Biochemist: The target is an HTH luxR-type domain-containing protein from Pedobacter: MMNEPKIKSALYTKMPAELRRVKIFSSRELEILRLLAEGLDSKQIGEVLYLSTLTVRKHRQNMQIRHRCSNTAALISFAFRSGFLT

The starting antibody Fv, numbered sequentially along each chain, is: VH: QVHLQQSGAELMKPGASVKISCKATGYSITNDYMEWVKQRPGHGLEWLGEIFAKAGYTHYNEKFKGKATFTTDTSSNTAYMQLSSLTSEDSAVYYCSRLVFYEDLWYWGQGTSVTVSS VL: DIVMTQATPSIPVTPGESVSISCRSNKSSLEDDGDDFLYWFLQRPGQSPRLLIFRASQRTSGVPDRFSGSGSGTAFTLRISRVEAADVGIYFCLQLSVNQDTFGAGTKLELK

Computed backbone of the complex, before any changes:
């Protein structure tokens, strides 16, 4: 999971901040993004991740505001274009 | 640690263009957004927009589209903002800033004064 | 369009007093019942803005507990108890949204 060609977890934990993994998505947010891309809604994601529906919605809202995405399709598109989903 | 160092004051003529730099130290500018803010006396602070160079992503405040252009040079770890077709309304202090969202930290450059002669 | 209103442009204070600064928006950030993306900054004369409060009520590291933020939705308050001379400056609220960040016009705190 953490073995993408440009980003390796063990390498980044031992390097200066400028070489650390890009932190524009949290680990929890990446899990949610993957499930959104599979077509799950917030309730279904909550069931998979053992989170309340409200908690999932808050994570989605945080991502939408931070990345200026007005809807889920825009957020998923941003995640693919930036290389966080493949 | 994290520091944003902006270029010096600019005295400009109407109709010209100016390019302001923001050199980052303590992190790579490809790892986060860089924001730009305008401050005029009597008009408060205005968000101009942001750039995330890794994704080729820019988002401009609609009011400033065509006026401001954001770029980066990753080899020098420097962000740039260009203002075009300068008028007296462009006379202001301009800041670069960075919100570290998951650490709730906000870094600001020292500001760059742009004065457009009348 | 989001409009952030700080109704009071200036508040004169005597050291030791308590003061409240208000900030009101015409719209919440993204969700009616979501988190508040409301921030408070202090800008002292000749300085860059400094973050005091994030997410409406959380103090940034190094900010004394005599600064507190409250409110939700569209109405927010920054309270400063036992004002000190070093607290003078302009206080701005900022709301994040999908389309842009929007600042209030500022409230200047100045010694009597």
């Amino acid at each position: 999971m953490m073995n993408e060609p440009k980003i390796k977890s063990a390498l980044y934990t031992k390097m200066p901040a400028e070489l650390r993994r890009v932190k524009i998505f949290s680990s929890r947010e990446l899990e949610i993004l993957r499930l959104l891309a599979e077509g799950l809604d917030s309730k279904q994601i909550g069931e998979v991740l053992y989170l309340s529906t409200l908690t999932v919605r808050k994570h989605r809202q945080n991502m939408q505001i931070r990345h200026r995405c007005s809807n889920t399709a825009a957020l998923i598109s941003f995640a693919f274009r930036s290389g966080f989903l493949t | 640690q994290v520091h944003l160092q902006q270029s010096g004051a600019e005295l400009m003529k109407p109709g010209a263009s100016v390019k302001i730099s923001c050199k980052a130290t303590g992190y790579s500018i490809t790892n986060d957004y860089m924001e730009w803010v305008k401050q005029r006396p009597g008009h408060g602070l205005e968000w101009l927009g942001e750039i995330f160079a890794k994704a080729g992503y820019t988002h401009y405040n609609e009011k400033f589209k065509g006026k401001a252009t954001f770029t980066t040079d990753t080899s020098s770890n420097t962000a740039y903002m260009q203002l075009s077709s300068l008028t007296s309304e462009d006379s202001a202090v301009y800041y670069c800033s960075r919100l570290v969202f998951y650490e709730d930290l906000w870094y600001w450059g020292q500001g760059t004064s742009v004065t457009v002669s009348s | 369009d989001i409009v952030m209103t700080q109704a009071t442009p200036s508040i004169p204070v005597t050291p030791g007093e308590s003061v409240s600064i208000s900030c009101r928006s015409n719209k919440s950030s993204l969700e009616d019942d979501g988190d508040d993306f409301l921030y408070w900054f202090l800008q002292r004369p000749g300085q860059s803005p400094r973050l005091l409060i994030f997410r409406a009520s959380q103090r940034t590291s190094g900010v004394p507990d005599r600064f507190s933020g409250s409110g939700s939705g569209t109405a927010f308050t920054l309270r400063i108890s036992r004002v000190e001379a070093a607290d003078v400056g302009i206080y701005f609220c900022l709301q994040l949204s999908v389309n842009q960040d929007t600042f209030g016009a500022g409230t200047k705190l100045e010694l009597k």

Structural biologist: All structures and binding effects here are computed rather than measured, and may be mistaken.

Biochemist: Does arginine in place of heavy-chain Tyr57, with leucine in place of light-chain Gly34, gain affinity?

Structural biologist: Yes, predicted affinity improves, and this becomes the reference. Arginine keeps tyrosine's hydrogen bond to the target's His67 backbone and its contact with Phe78, but leaves Arg68. Where glycine only grazes target Gln61, leucine lies against the helical Arg57, Lys58 and Gln61. That added packing may help, though the pose shifts and neither mutation is tested alone.

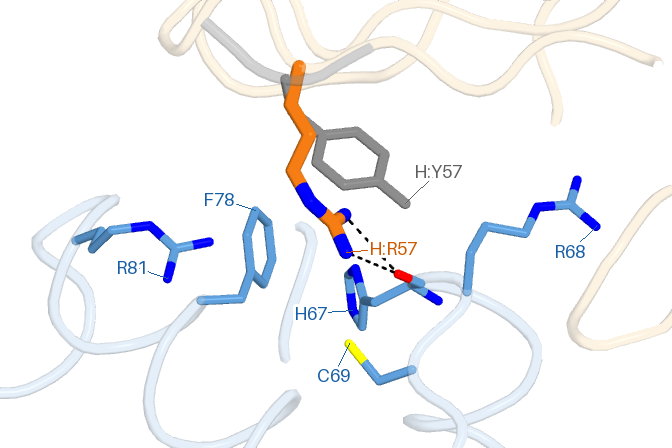
Arginine (orange) in place of heavy-chain Tyr57 (gray), with target His67, Arg68 and Phe78 (blue). Throughout, dashed lines are the polar contacts of just the one model drawn; some don't hold up in repeat predictions, and the text doesn't count them.

Biochemist: Aspartate in place of heavy-chain Tyr27 and tyrosine in place of heavy-chain Leu105: keep or toss?

Structural biologist: Either. Predicted binding is about the same, so the reference stays. Aspartate gives up tyrosine's packing against target Val22, and neither residue at 105 makes steady contact. New contacts in a shifted pose may compensate.

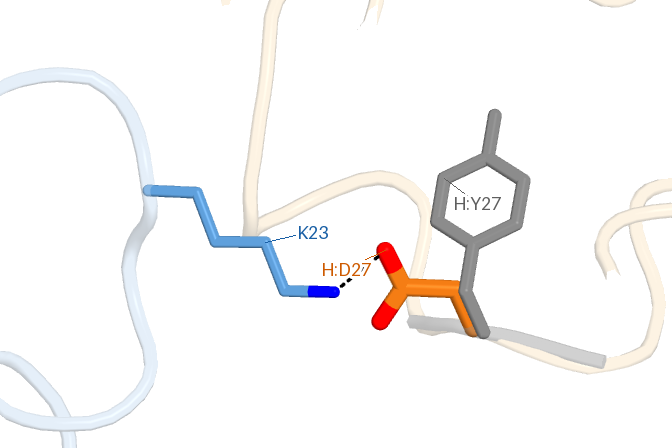
Aspartate in place of heavy-chain Tyr27 near target Lys23, with the old binder overlaid on the new pose.

Biochemist: If I drop tryptophan in place of heavy-chain Gly26 from the panel, do I miss a better binder?

Structural biologist: No, it is predicted to bind about the same. Like glycine, tryptophan only brushes the target around Arg20, so its large ring finds little to rest on.

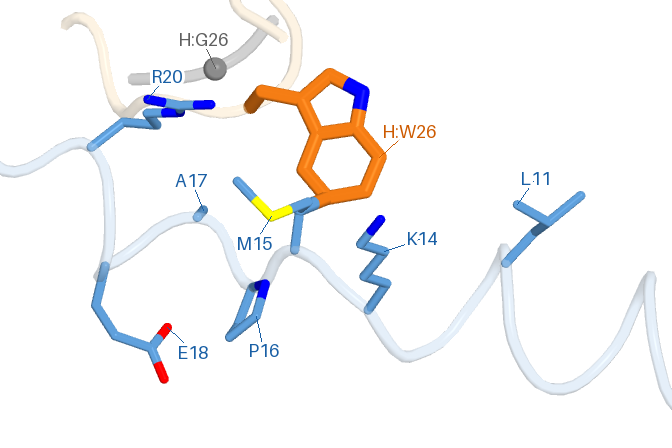
Tryptophan in place of heavy-chain Gly26, with target Lys14 and Arg20.

Biochemist: Does isoleucine in place of heavy-chain Tyr102 undermine what the reference does well?

Structural biologist: No, it builds on it, improving predicted binding, and is carried forward. Tyrosine touches target Ile24, Phe25, Ser26 and Glu29, with hydrogen bonds too, while isoleucine simply rests against target Lys23. Those local contacts don't explain the gain. Perhaps the smaller residue lets other loops settle, since heavy-chain Glu35 gains a salt bridge to target Arg68 and light-chain Leu34 reaches target Leu54.

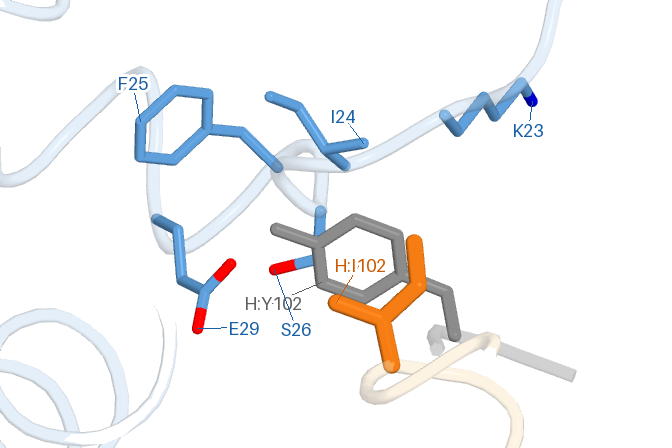
Isoleucine in place of heavy-chain Tyr102, with target Lys23, Phe25 and Glu29.

Biochemist: Is leucine in place of heavy-chain Phe52, with glutamate in place of heavy-chain Ile102, an improvement?

Structural biologist: No, modelled binding is neither better nor worse. Leucine keeps target Ile24 but loses Phe78 and Ser82, and glutamate sits near the like-charged target Glu29. A salt bridge gained between heavy-chain Asp32 and target Arg66 may offset those costs.

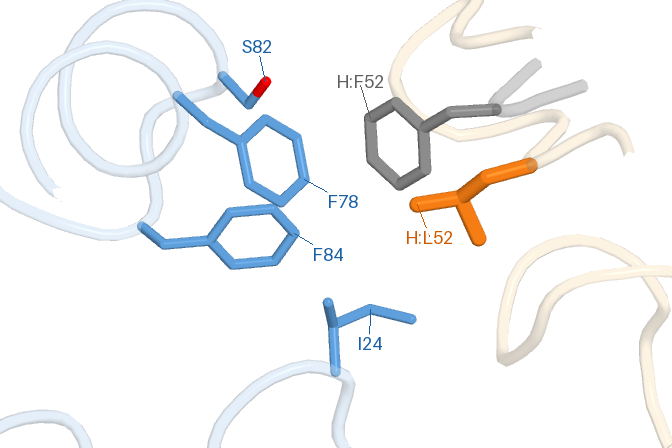
Leucine in place of heavy-chain Phe52, with target Ile24, Phe78 and Ser82.

Biochemist: Is binding diminished with arginine in place of light-chain Leu96?

Structural biologist: No, predicted binding stays about level. Arginine retains the contact with target Ile65 and hydrogen-bonds to the Arg66 backbone, but brings its positive charge near target Arg68. The pose shifts and heavy-chain salt bridges to target Arg66 disappear, so gains and losses may cancel.

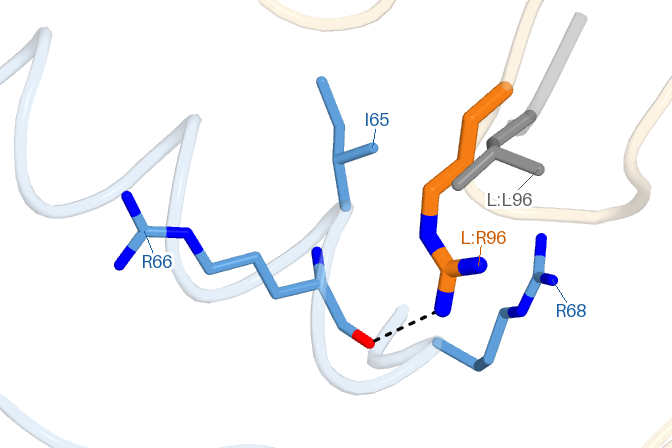
Arginine in place of light-chain Leu96, with target Ile65, Arg66 and Arg68.

Biochemist: Is aspartate in place of light-chain Leu34 a gain-of-affinity mutation?

Structural biologist: No, it reduces predicted affinity. Leucine covers target Leu54, Arg57, Lys58 and Gln61, whereas aspartate scarcely reaches Leu54. Despite its positive charges, this patch seems to prefer a nonpolar partner for the carbon-rich stems of its side chains.

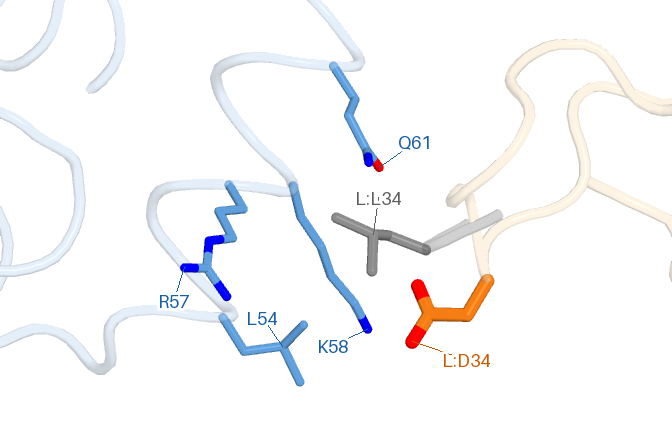
Aspartate in place of light-chain Leu34, with target Leu54, Arg57, Lys58 and Gln61.

Biochemist: Leucine in place of heavy-chain Arg98: keep or toss?

Structural biologist: Toss; computed binding worsens sharply. Arginine's contact with target Val22 goes, as do heavy-chain Glu35's salt bridges to target Arg66 and Arg68. Sitting at the base of CDR-H3, the arginine may also support the loop's shape.

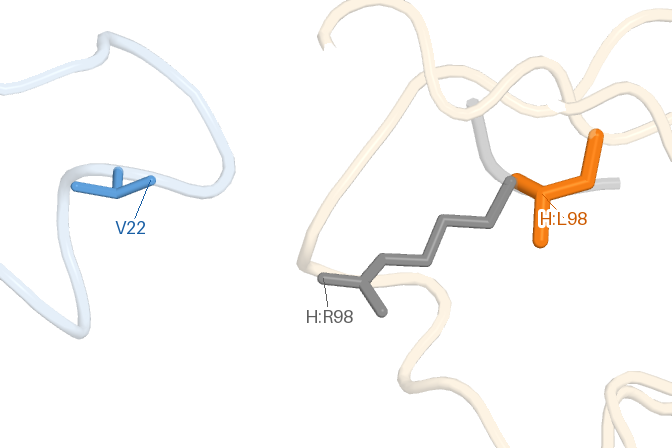
Leucine in place of heavy-chain Arg98, with target Val22.

Biochemist: Would skipping aspartate in place of light-chain Phe37 mean missing a better binder?

Structural biologist: No, drop it; predicted binding declines steeply. The ring lies against Asn62 and Ile65 on a target helix, which the short, charged aspartate hardly reaches. Heavy-chain contacts with target Arg66 and Arg68 are lost too, suggesting that this packing steadies the wider interface.

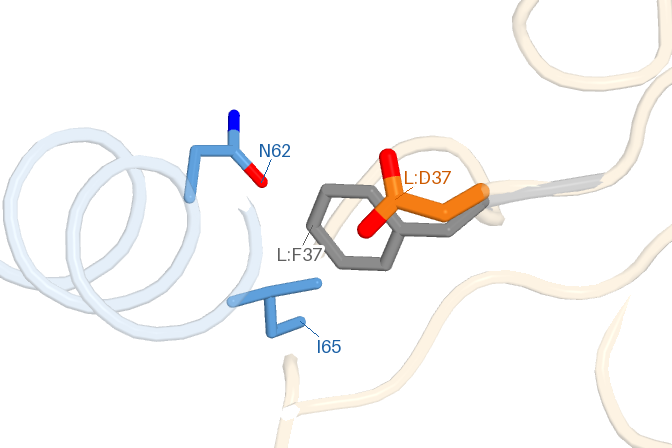
Aspartate in place of light-chain Phe37 near target Asn62 and Ile65, with the old binder overlaid on the new pose.

Biochemist: Do proline in place of heavy-chain Asn31 and asparagine in place of heavy-chain Asp32 undermine the reference?

Structural biologist: Yes, severely, in the prediction. Position 31 loses target Phe84, position 32 nearly loses target Val22, and the pose shifts. Proline could distort CDR-H1, or the lost negative charge could matter; this step cannot separate them.

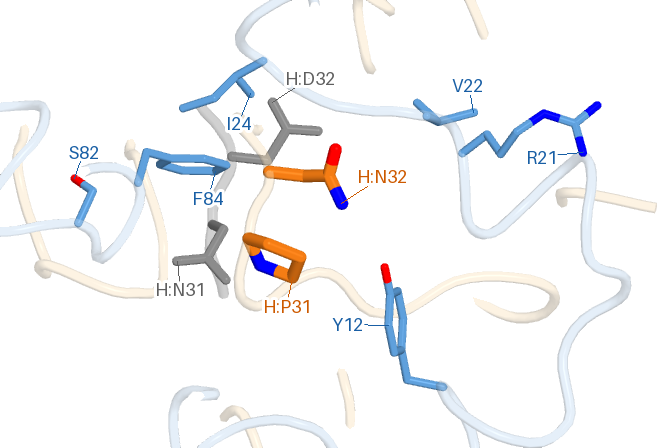
Proline and asparagine in place of heavy-chain Asn31 and Asp32, with target Val22, Ile24 and Phe84.

Biochemist: Does tryptophan in place of heavy-chain Tyr33, with leucine in place of light-chain Ser97, improve binding?

Structural biologist: No, it is a large predicted regression. In the reference, tyrosine lies against target Arg66 and hydrogen-bonds to His67, while serine's backbone bonds to target Arg68. Bulkier residues might crowd this region, but the variant cannot be placed reliably, so its contacts are unknown.

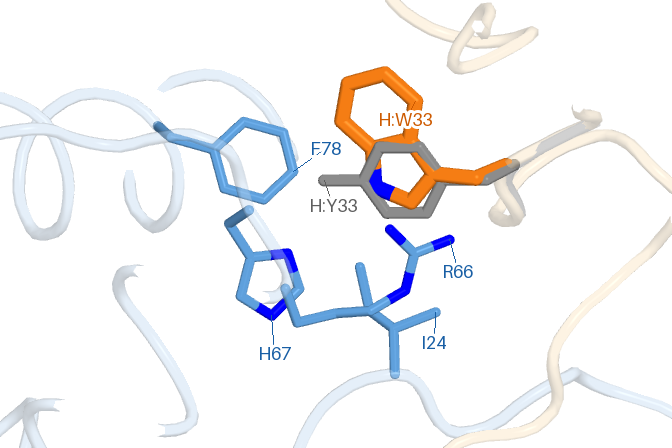
Tryptophan in place of heavy-chain Tyr33 near target Arg66 and His67, with the variant overlaid on the earlier pose.

Biochemist: Is binding diminished with leucine in place of heavy-chain Phe101 and glycine in place of light-chain Arg55?

Structural biologist: Yes, modelled binding is diminished. Leucine still meets target Arg66, but target Asn62 loses both phenylalanine's packing and arginine's hydrogen bond. Either loss could contribute, as could the shifted pose.

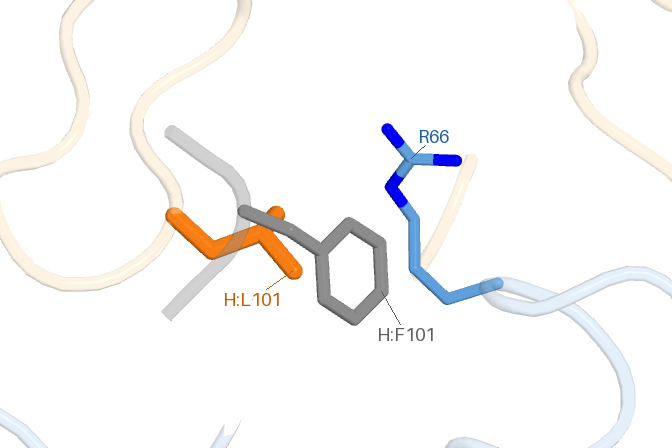
Leucine in place of heavy-chain Phe101 near target Arg66, with the old binder overlaid on the new pose.

Biochemist: Does glycine in place of heavy-chain Ile102, with serine in place of light-chain Asp32, gain affinity?

Structural biologist: No, predicted affinity falls greatly. Glycine loses the contact with target Lys23 and may loosen CDR-H3. Serine keeps a hydrogen bond to target Gln61 but lacks the salt bridge to target Arg57. The pose also moves.

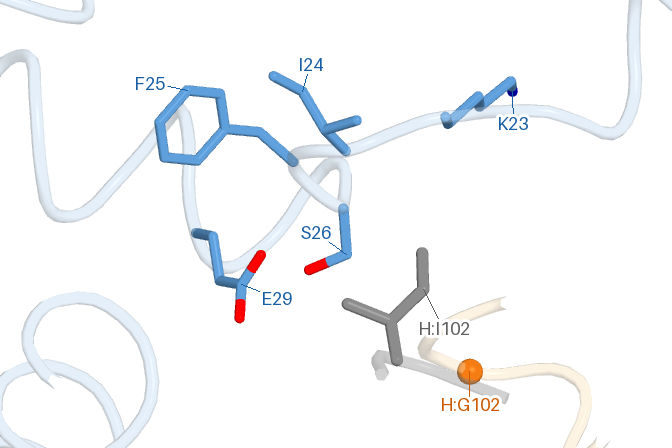
Glycine in place of heavy-chain Ile102, with target Lys23, Ile24 and Phe25.

Biochemist: Leucine in place of light-chain Asp32: keep or toss?

Structural biologist: Either; predicted binding is essentially unaffected, and the reference stays. Leucine trades the salt bridge to target Arg57 and hydrogen bonds to Gln61 for packing against Gln61. The charge thus looks dispensable, which casts suspicion on the previous step's glycine without proving it responsible.

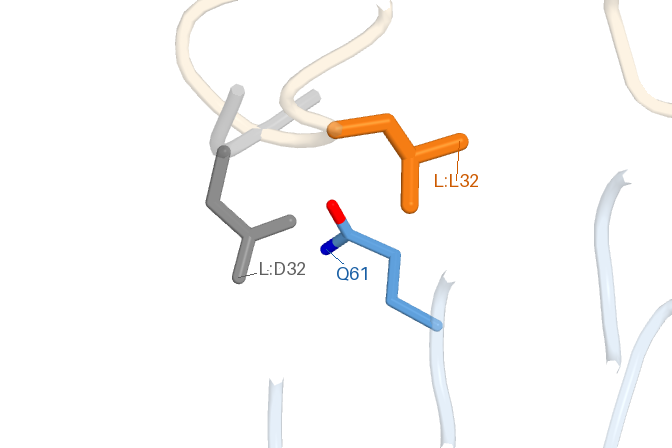
Leucine in place of light-chain Asp32 near target Gln61, with the old binder overlaid on the new pose.

Biochemist: Suppose I drop the variant with arginines in place of heavy-chain Tyr27 and His59. Do I miss a better binder?

Structural biologist: No, it is expected to bind far worse. Position 27 still meets target Val22, while 59 swaps packing against target Arg68 for a hydrogen bond to its backbone. Heavy-chain Trp47 also loses that target residue. Extra positive charge may suit this arginine-rich surface poorly.

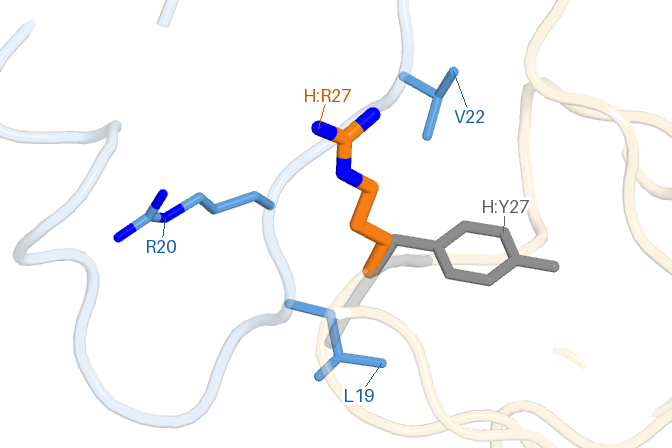
Arginine in place of heavy-chain Tyr27, with target Arg20 and Val22.

Biochemist: Do tyrosine in place of heavy-chain Ile102 and glycine in place of light-chain Leu34 undermine the reference?

Structural biologist: Yes, restoring these starting residues weakens predicted binding. Tyrosine regains its broad contacts and its hydrogen bond to target Glu29, while glycine gives up the packing along the target helix from Leu54 to Gln61. Earlier steps suggest both mutations could contribute.

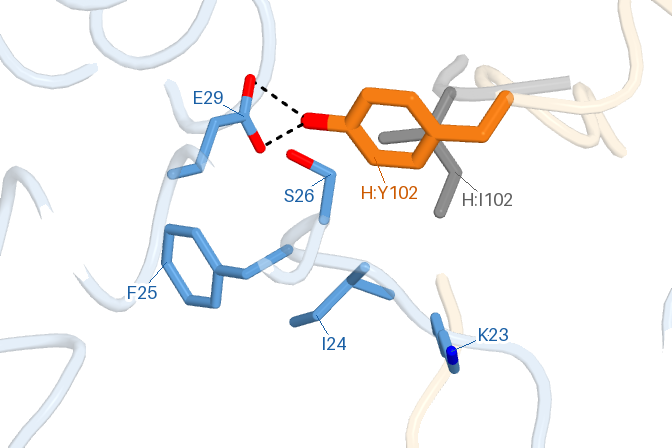
Tyrosine in place of heavy-chain Ile102, with target Lys23, Phe25 and Glu29.

Biochemist: Does leucine in place of heavy-chain Ala55 represent an improvement?

Structural biologist: Yes, a predicted improvement, and it joins the reference. Alanine makes no lasting contact, whereas leucine reaches target Phe78, Arg81 and Ser82, and neighbouring heavy-chain Lys54 now rests against that serine. Covering this partly nonpolar helical surface apparently outweighs some lost light-chain contacts.

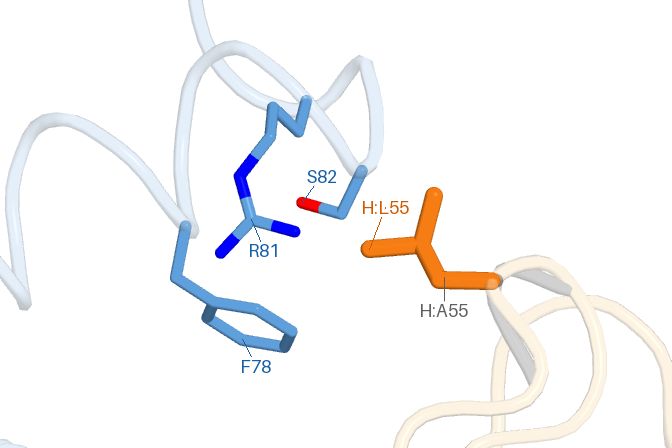
Leucine in place of heavy-chain Ala55, with target Phe78, Arg81 and Ser82.

Biochemist: Which design is best overall?

Structural biologist: The one carrying heavy-chain Leu55, Arg57 and Ile102 with light-chain Leu34. It is predicted to bind far better than the start, with a confidently modelled interface: VH: QVHLQQSGAELMKPGASVKISCKATGYSITNDYMEWVKQRPGHGLEWLGEIFAKLGRTHYNEKFKGKATFTTDTSSNTAYMQLSSLTSEDSAVYYCSRLVFIEDLWYWGQGTSVTVSS VL: DIVMTQATPSIPVTPGESVSISCRSNKSSLEDDLDDFLYWFLQRPGQSPRLLIFRASQRTSGVPDRFSGSGSGTAFTLRISRVEAADVGIYFCLQLSVNQDTFGAGTKLELK

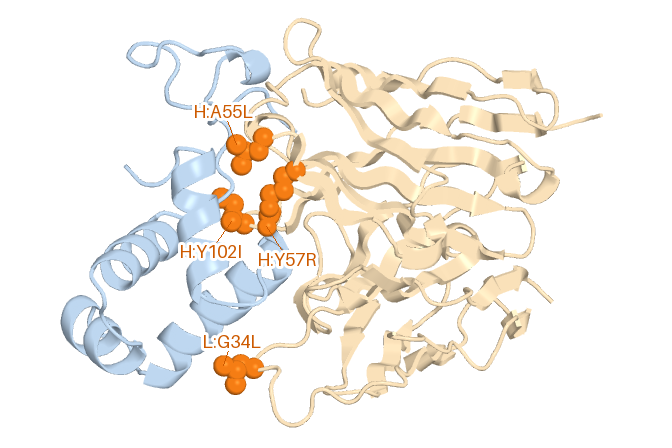
The final complex, with the target pale blue, the binder pale orange and side chains that differ from the start as orange spheres.

Biochemist: What does this target want from a binder?

Structural biologist: The predictions favor acidic and aromatic partners around target Arg66, His67 and Arg68: heavy-chain Glu35 and Glu50 and light-chain Asp101 for salt bridges, and heavy-chain Tyr33, Trp47, His59 and Phe101 for packing, though none is tested alone. Around that centre they favor nonpolar side chains that reach the target's helices, namely light-chain Leu34 and Phe37 and heavy-chain Leu55. In the heavy chain they also favor keeping Arg98, and isoleucine over tyrosine at 102.

They disfavor aspartate at light-chain 34 or 37, even with positive target residues nearby. Less certainly, because the mutations come in pairs, they argue against disturbing heavy-chain 31 to 33, stripping contacts from target Asn62, placing glycine at heavy-chain 102, or adding arginines at heavy-chain 27 and 59.